Reading an interface one mutation at a time: a minibinder against an HTH luxR-type domain

The target is an HTH luxR-type domain-containing protein from Bacteroidota.

Target sequence: MIRQIDSHLSSEEDWEVFESNFNQVHDQFFKRLKEAYPDLTPGDLRLAAYLKMNLTSKDISPLLNISLRGVENKRYRLRRKMNLGPEENLTEFLMQF

Starting binder, the first current lead: SEEEFRRLAYAFEYELDRLRDLGRRSPSEEMLRELEEIMRKARRAVREVEEEMRRRGPSEELGFLYARFQNAYDDAYQLYKILRARLQ

The two are predicted to dock like this:
Amino acid sequence: MIRQIDSHLSSEEDWEVFESNFNQVHDQFFKRLKEAYPDLTPGDLRLAAYLKMNLTSKDISPLLNISLRGVENKRYRLRRKMNLGPEENLTEFLMQF
Amino acid sequence: SEEEFRRLAYAFEYELDRLRDLGRRSPSEEMLRELEEIMRKARRAVREVEEEMRRRGPSEELGFLYARFQNAYDDAYQLYKILRARLQ
């Protein structure tokens, strides 16, 4: 379960702990993603992790402390950064990492 | 029109919320067919918004509608896979 730290989530220590735990479970997901897409921001990486966990935009909104509209826009921009075509599914693509 | 696009995006989001809720308790083959229909309609909506942006130029609101339709497609696809796996 994701820790209840959404109103206070922004500490680099909190992100580092999340990233480390996530990598242990998901076989170096962040390492491979950063290697393939070195220009991804920390926010992009957090979003990618939440999508890989099958969280909805409504779930992600409080975790990133941004509006639902903001999450929807970040999802779109992320798929653009990954050069995905209209029929390629972002969450499915992220599963291969 | 933008209003028609907004109503369609809301309809997709409403149906996905409903299917997500119901699918947690009682997945069914009918839900898979409903999700396939949402995927088809969302793809068409993406193309229609793209065409509108070509005709009128891009705008913040059309860009957001594009994002909503793409996200609806992605969400329908993922829920389809989840429910299909549970029905086996």

Every structure, contact and verdict on binding below is computed from modelled complexes, and none has been measured at the bench.

The first mutant is F64Y/N71A, with both changes in the binder's helix 3. In the starting design, F64 lies against R69 and E72 of the target. N71 sits over E72 and R75, with its side chain hydrogen-bonded to E72 and its backbone to R75. Predicted binding is reduced, and the model offers no pose reliable enough to show new contacts. Alanine cannot make the side-chain hydrogen bonds of N71, which may explain the drop, though F64Y is not tested separately here. The starting design stays the lead.

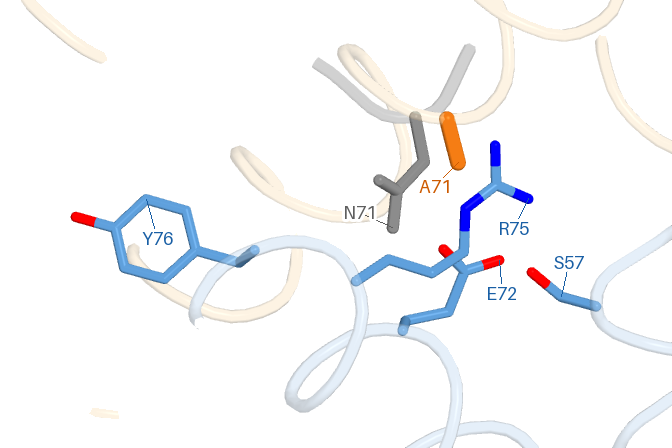
Binder mutation N71A in close-up, with the old side chain in gray, the new one in orange and target residues S57, E72, R75 and Y76 in blue. Here and below, any dashes link polar atoms that lie close in one sampled model; the text counts only contacts that most of the models share.

The next mutant, F64Y/Q78F, pairs the same tyrosine with a change further along helix 3. Q78 hydrogen-bonds to the target's N89 and touches T91. This mutant outperforms the lead in silico by a wide margin and becomes the current lead, carrying both mutations. Y64 keeps F64's contacts with R69 and E72, while F78 reaches N54, T91, E92 and M95. Elsewhere, the binder's Y73 now meets E87 and its Y77 hydrogen-bonds to E92. The broader nonpolar surface of phenylalanine probably helps, but the pair was tested together, so neither mutation can claim the gain.

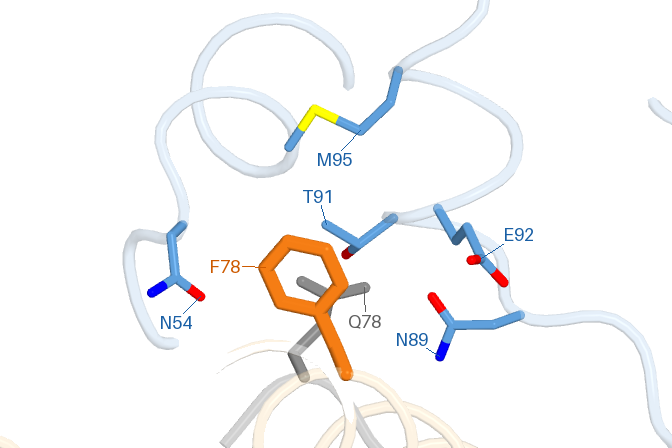
Binder mutation Q78F beside target residues N54, N89, T91, E92 and M95.

E60M/F78A returns to that position. E60, on helix 3, only grazes the target's R69, whereas F78 covers N54, T91, E92 and M95. Predicted binding falls steeply, and no trustworthy pose emerges. Alanine is too small to replace the contacts of phenylalanine, a likely contributor, although E60M also removes a negative charge near R69. The lead is unchanged.

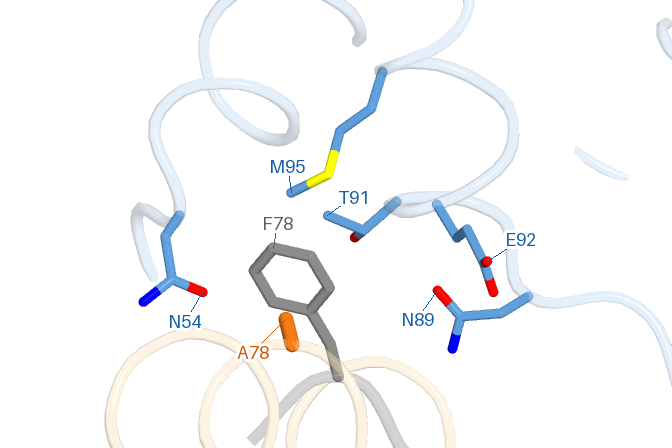
Binder mutation F78A beside target residues N54, N89, T91, E92 and M95.

Q70F is a single mutation in the middle of helix 3. Q70 rests on the target's R79, and its side chain hydrogen-bonds to the backbone of P86. The change is predicted to be strongly deleterious, so Q70 stays. F70 does touch Y76 and R79, and D74 gains a hydrogen bond and closer contact with N89. However, the bond to P86 is gone, as are the contacts of Y73 with E87 and of F78 with E92. Phenylalanine has no polar group with which to replace that hydrogen bond, which may be why added aromatic contact does not pay here.

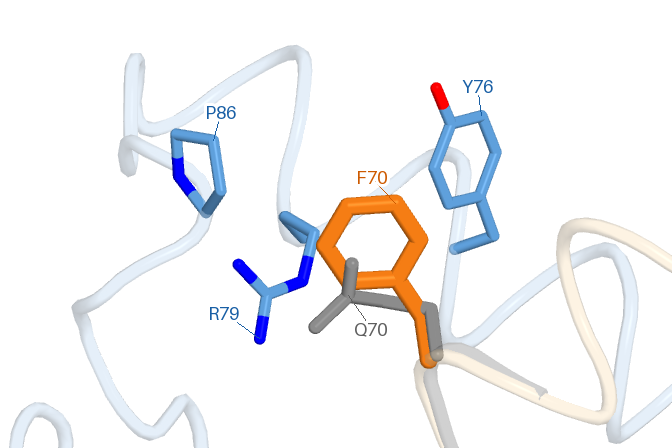
Binder mutation Q70F beside target residues Y76, R79 and P86.

R20Q/I82Q changes two helices at once. R20, on helix 1, lies over the target's T56, and I82, near the end of helix 3, makes only slight contact with N54. Computed binding goes down, and the lead stands. Q20 keeps only a light touch on T56, while Q82 is as marginal as I82 was. The shorter side chain at position 20 is a plausible cause, but the pair does not prove it.

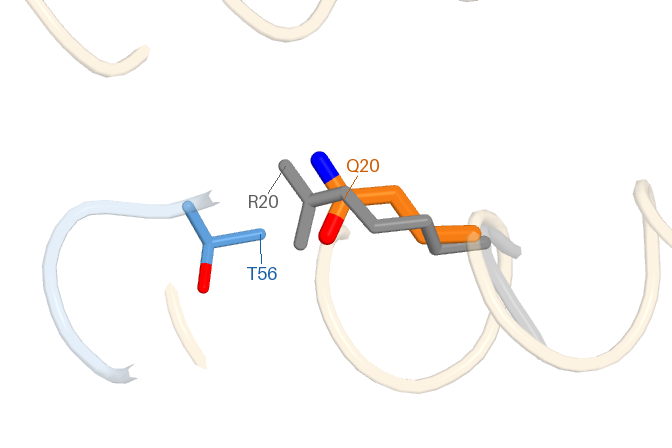
Binder mutation R20Q beside target residue T56.

Y64Q/Y77H alters two tyrosines of helix 3. Y64 lies against R69 and E72 of the target, and Y77 touches N89 and hydrogen-bonds to E92. The mutant underperforms the lead badly in silico and is not carried forward. With no dependable pose, its new contacts cannot be read. Glutamine lacks the aromatic ring of Y64, which may matter, but the blame cannot be divided between the two positions.

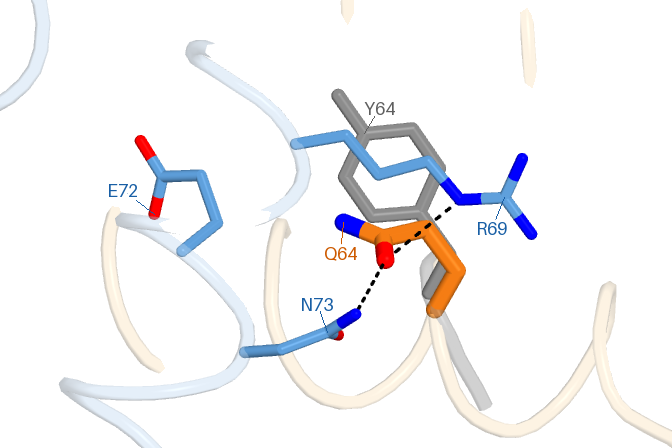
Binder mutation Y64Q beside target residues R69, E72 and N73.

A67L/R68K tests neighbors on helix 3. A67 sits against the target's Y76, and R68 comes only marginally near E72. Predicted binding is greatly reduced, again without a pose worth interpreting, and both original residues remain. Lysine preserves the positive charge of arginine, so the extra bulk of leucine against Y76 is the likelier problem, though this remains an inference from a double mutant.

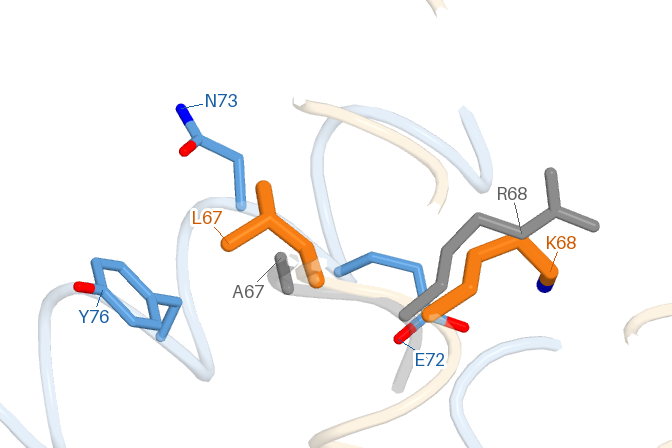
Binder mutations A67L and R68K beside target residues E72, N73 and Y76.

E60Y/F78L again joins the edge position 60, lightly touching the target's R69, to position 78, where F78 covers N54, T91, E92 and M95. The pair is predicted to be strongly deleterious, and the lead keeps E60 and F78. Leucine is nonpolar like phenylalanine, so loss of greasy character does not explain the result. Without a reliable pose or separate tests, the cause stays open.

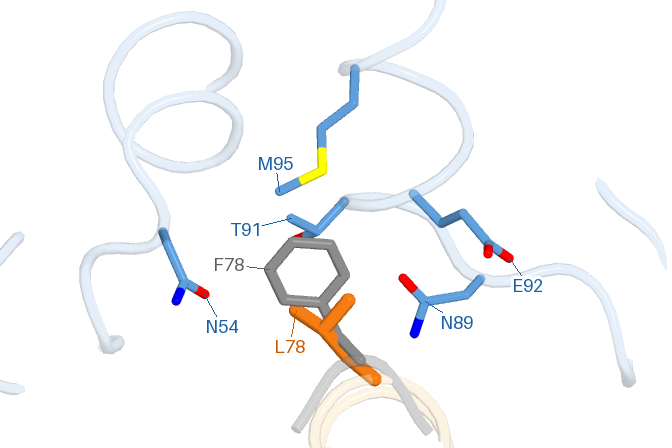
Binder mutation F78L beside target residues N54, N89, T91, E92 and M95.

D74E/K81E concerns two charged residues of helix 3. D74 forms a salt bridge with the target's R79, and its backbone hydrogen-bonds to N89. K81 forms a salt bridge with E92. Computed binding drops sharply, and the lead is retained. Glutamate keeps the charge of D74 but is longer, while K81E reverses a charge. No confident contacts survive to show which change matters.

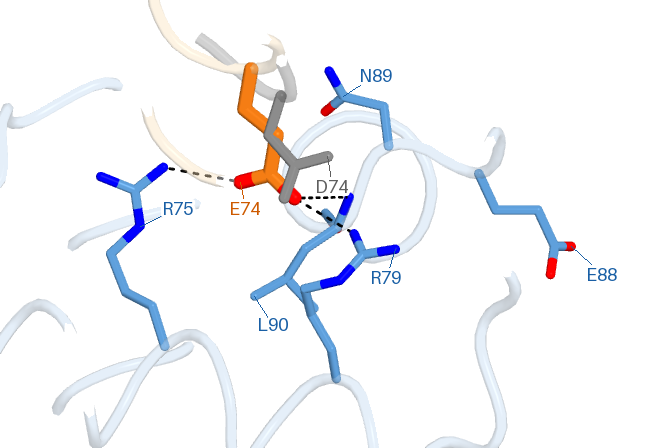
Binder mutation D74E beside target residues R75, R79, E88, N89 and L90.

Y64H tests position 64 alone, where the tyrosine lies against R69 and E72 of the target. Predicted binding is again much reduced, so Y64 stays. The pose is too uncertain to give replacement contacts. Histidine is aromatic too, but smaller and more polar, so an aromatic ring by itself does not seem to be enough here.

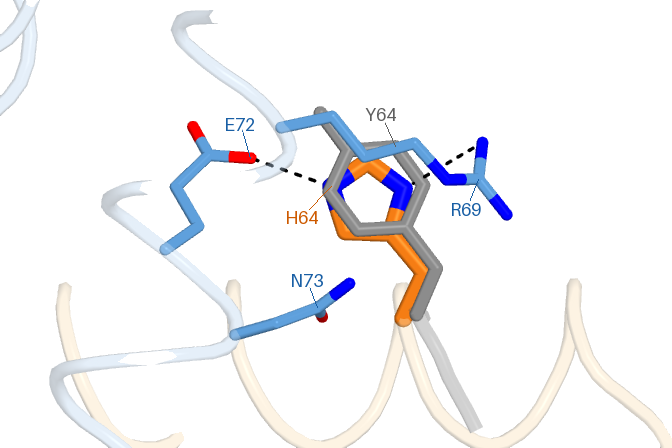
Binder mutation Y64H beside target residues R69, E72 and N73.

Y66A trims a large side chain on helix 3 that rests against the target's Y76. Predicted binding is improved, and Y66A joins F64Y and Q78F in the current lead. A66 still touches Y76, while the binder's E50, on helix 2, gains a hydrogen bond to that tyrosine and Q70 comes into contact with it. The smaller residue may make room for these neighbors.

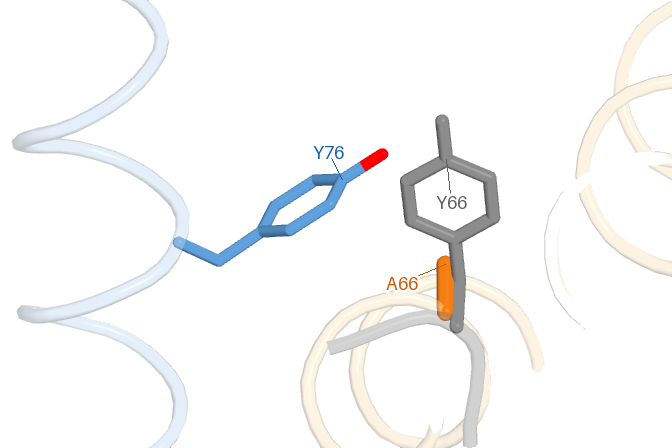
Binder mutation Y66A beside target residue Y76.

Y77Q/F78V changes adjacent residues of helix 3. Y77 touches the target's N89 and hydrogen-bonds to E92, and F78 covers N54, T91, E92 and M95. The double mutant is predicted to be beneficial and becomes the current lead, with Y64 and A66 kept. Q77 hydrogen-bonds to N89, and V78 retains only the contact with T91. Meanwhile, D74 gains contact with N89 and a side-chain hydrogen bond to the backbone of L90. Better polar contacts nearby may outweigh the lost surface, but the two mutations are not separated.

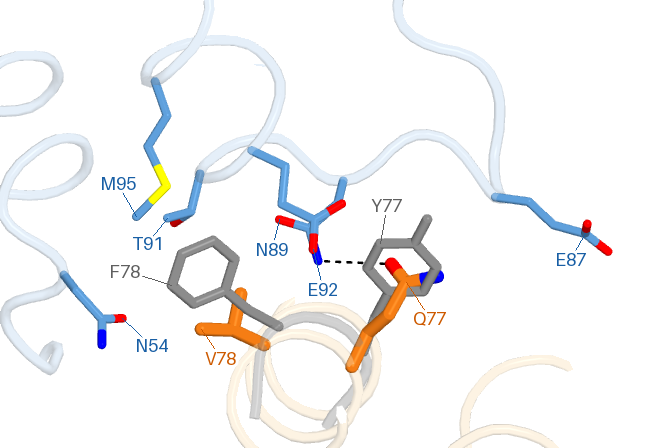
Binder mutations Y77Q and F78V beside target residues N54, E87, N89, T91, E92 and M95.

D74W/D75E replaces two neighboring acids. D74 has its salt bridge with the target's R79 and its hydrogen bonds around N89 and L90, while D75 forms a salt bridge with R75. Predicted binding collapses, and the lead is unchanged. The binder is modelled in a different pose, with W74 against L9, F18, Y50 and M53 and E75 against M53. Tryptophan cannot supply the negative charge of D74, which may help to explain why the original arrangement is lost.

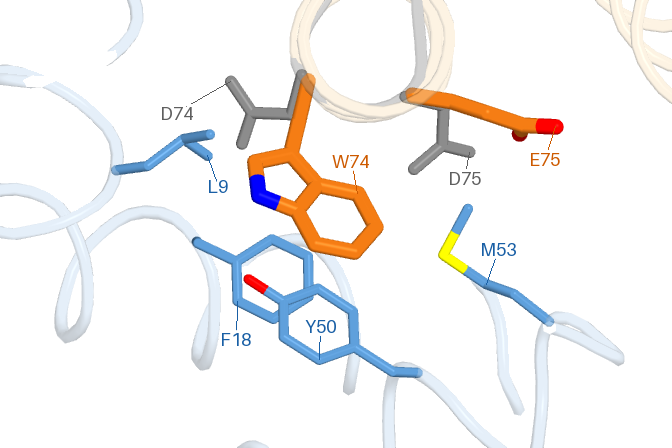
Binder mutations D74W and D75E beside target residues L9, F18, Y50 and M53, with the old binder laid onto the new pose.

N71Y puts a large aromatic residue where N71 contacts E72 and R75 of the target and hydrogen-bonds to E72. On its own, it is predicted to be strongly deleterious, so N71 remains. No clear pose is available. Tyrosine has a polar group but is much larger than asparagine, so poor fit is a reasonable suspicion.

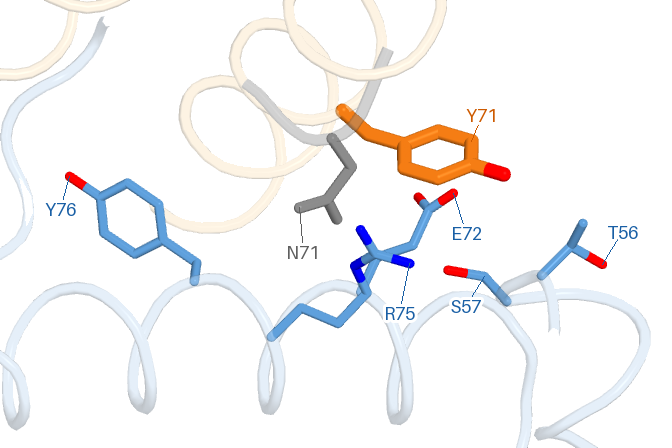
Binder mutation N71Y beside target residues T56, S57, E72, R75 and Y76.

K81E now stands alone. K81 touches the target's E92 and forms a salt bridge with it. Predicted binding is essentially unchanged, and the lead keeps lysine. E81 retains only a faint contact with E92. Losing the salt bridge and placing like charges near each other would be expected to hurt, so the contacts do not explain this neutral result; perhaps the site is exposed enough to tolerate it.

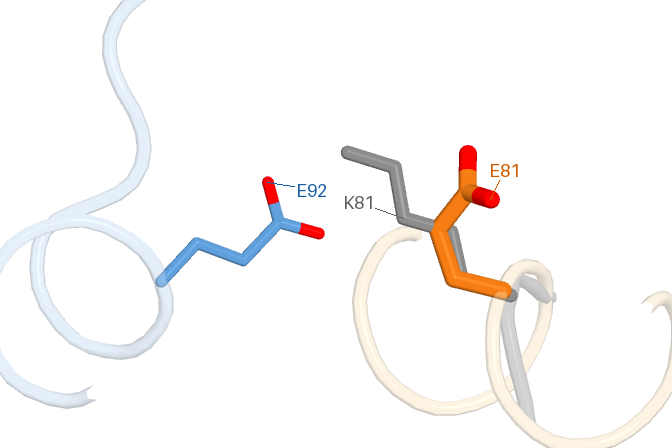
Binder mutation K81E beside target residue E92.

N71F/D74R changes two polar positions together. N71 hydrogen-bonds to the target's E72, and D74 forms a salt bridge with R79 and hydrogen bonds with N89 and the backbone of L90. The mutant greatly underperforms in silico, and the lead stands. Its pose is not dependable. Phenylalanine cannot replace the side-chain hydrogen bonds of N71, and arginine would bring positive charge towards R79; either could contribute.

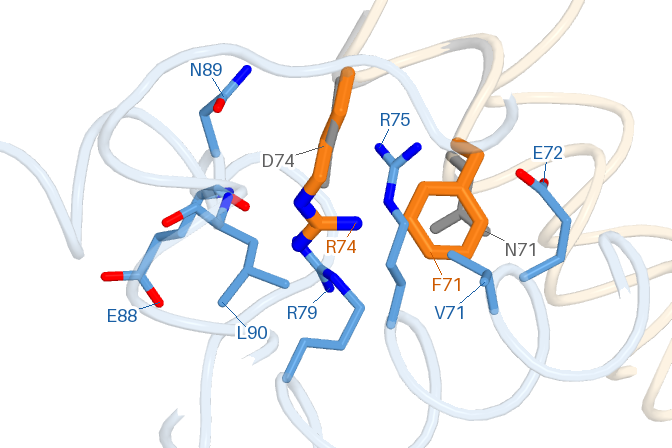
Binder mutations N71F and D74R, laid onto the current lead's pose, beside target residues V71, E72, R75, R79, E88, N89 and L90.

R20A isolates the helix 1 position, where R20 lies over the target's T56. Computed binding goes down, and arginine is retained. A20 has no lasting contact with the target, and D74 also loses its hydrogen bond to the backbone of L90. Alanine is probably too short to reach T56.

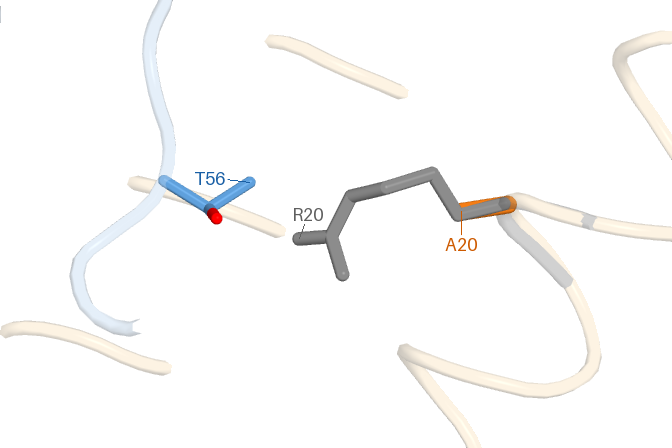
Binder mutation R20A beside target residue T56.

V78H revisits position 78, where V78 touches the target's T91. Predicted binding is about the same, so the lead keeps valine. H78 touches T91, E92 and M95 and hydrogen-bonds to E92, and Q77 gains contacts with E87 and N89. But D74 loses its contact with N89 and its hydrogen bond to the backbone of L90, so gains and losses may roughly cancel.

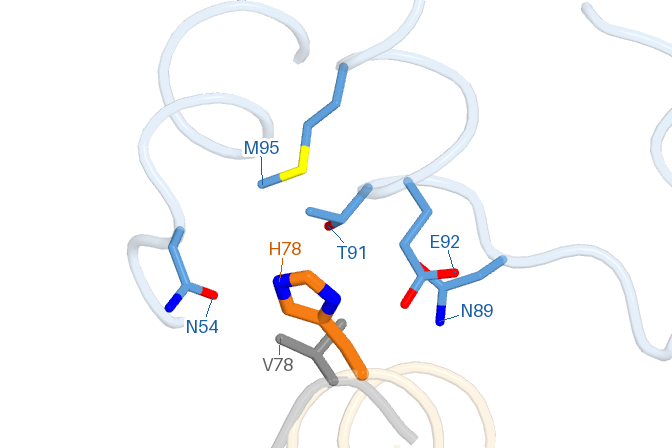
Binder mutation V78H beside target residues N54, N89, T91, E92 and M95.

The best design overall is therefore the starting binder with F64Y, Y66A, Y77Q and Q78V, and its predicted binding is far better than that of the start.

Best design: SEEEFRRLAYAFEYELDRLRDLGRRSPSEEMLRELEEIMRKARRAVREVEEEMRRRGPSEELGYLAARFQNAYDDAQVLYKILRARLQ

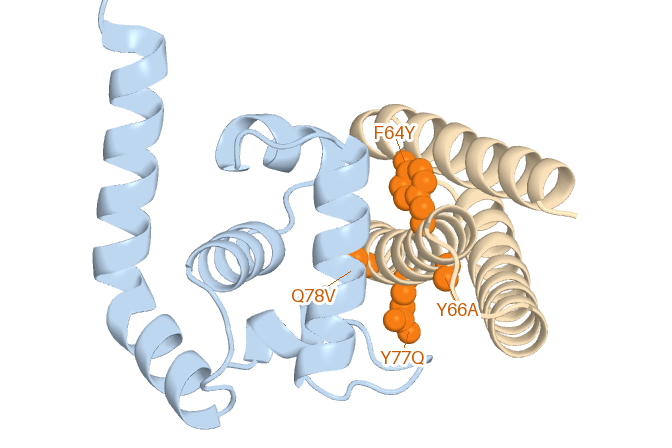
The whole modelled complex, with the target in pale blue, the binder in pale orange and the side chains that differ from the starting design as orange spheres.

The predictions favor a binder whose third helix carries most of the interface. At position 64, they favor tyrosine against R69 and E72 of the target; histidine alone is much worse. Position 71 favors asparagine, whose small polar side chain bonds to E72, over the larger tyrosine, with alanine and phenylalanine also failing in pairs. Position 70 favors glutamine, which can reach the backbone of P86, over phenylalanine.

Around Y76, small residues look best: alanine at 66 is favored over tyrosine, and leucine at 67 fares badly, though alongside R68K. Aspartate at 74 suits R79 and the N89 loop; glutamate, tryptophan and arginine all coincide with large predicted losses, but always with a second mutation. On helix 1, R20 is worth keeping for its reach to T56.

Position 78 resists a simple rule. Valine and histidine are predicted to be equivalent, phenylalanine served an earlier lead well, and alanine and leucine failed only alongside changes at E60. Position 81 tolerates charge reversal in the later lead. Above all, the predictions caution against adding bulk at 67, 70 or 71 merely to gain contact, and against giving up the negative charge at 74.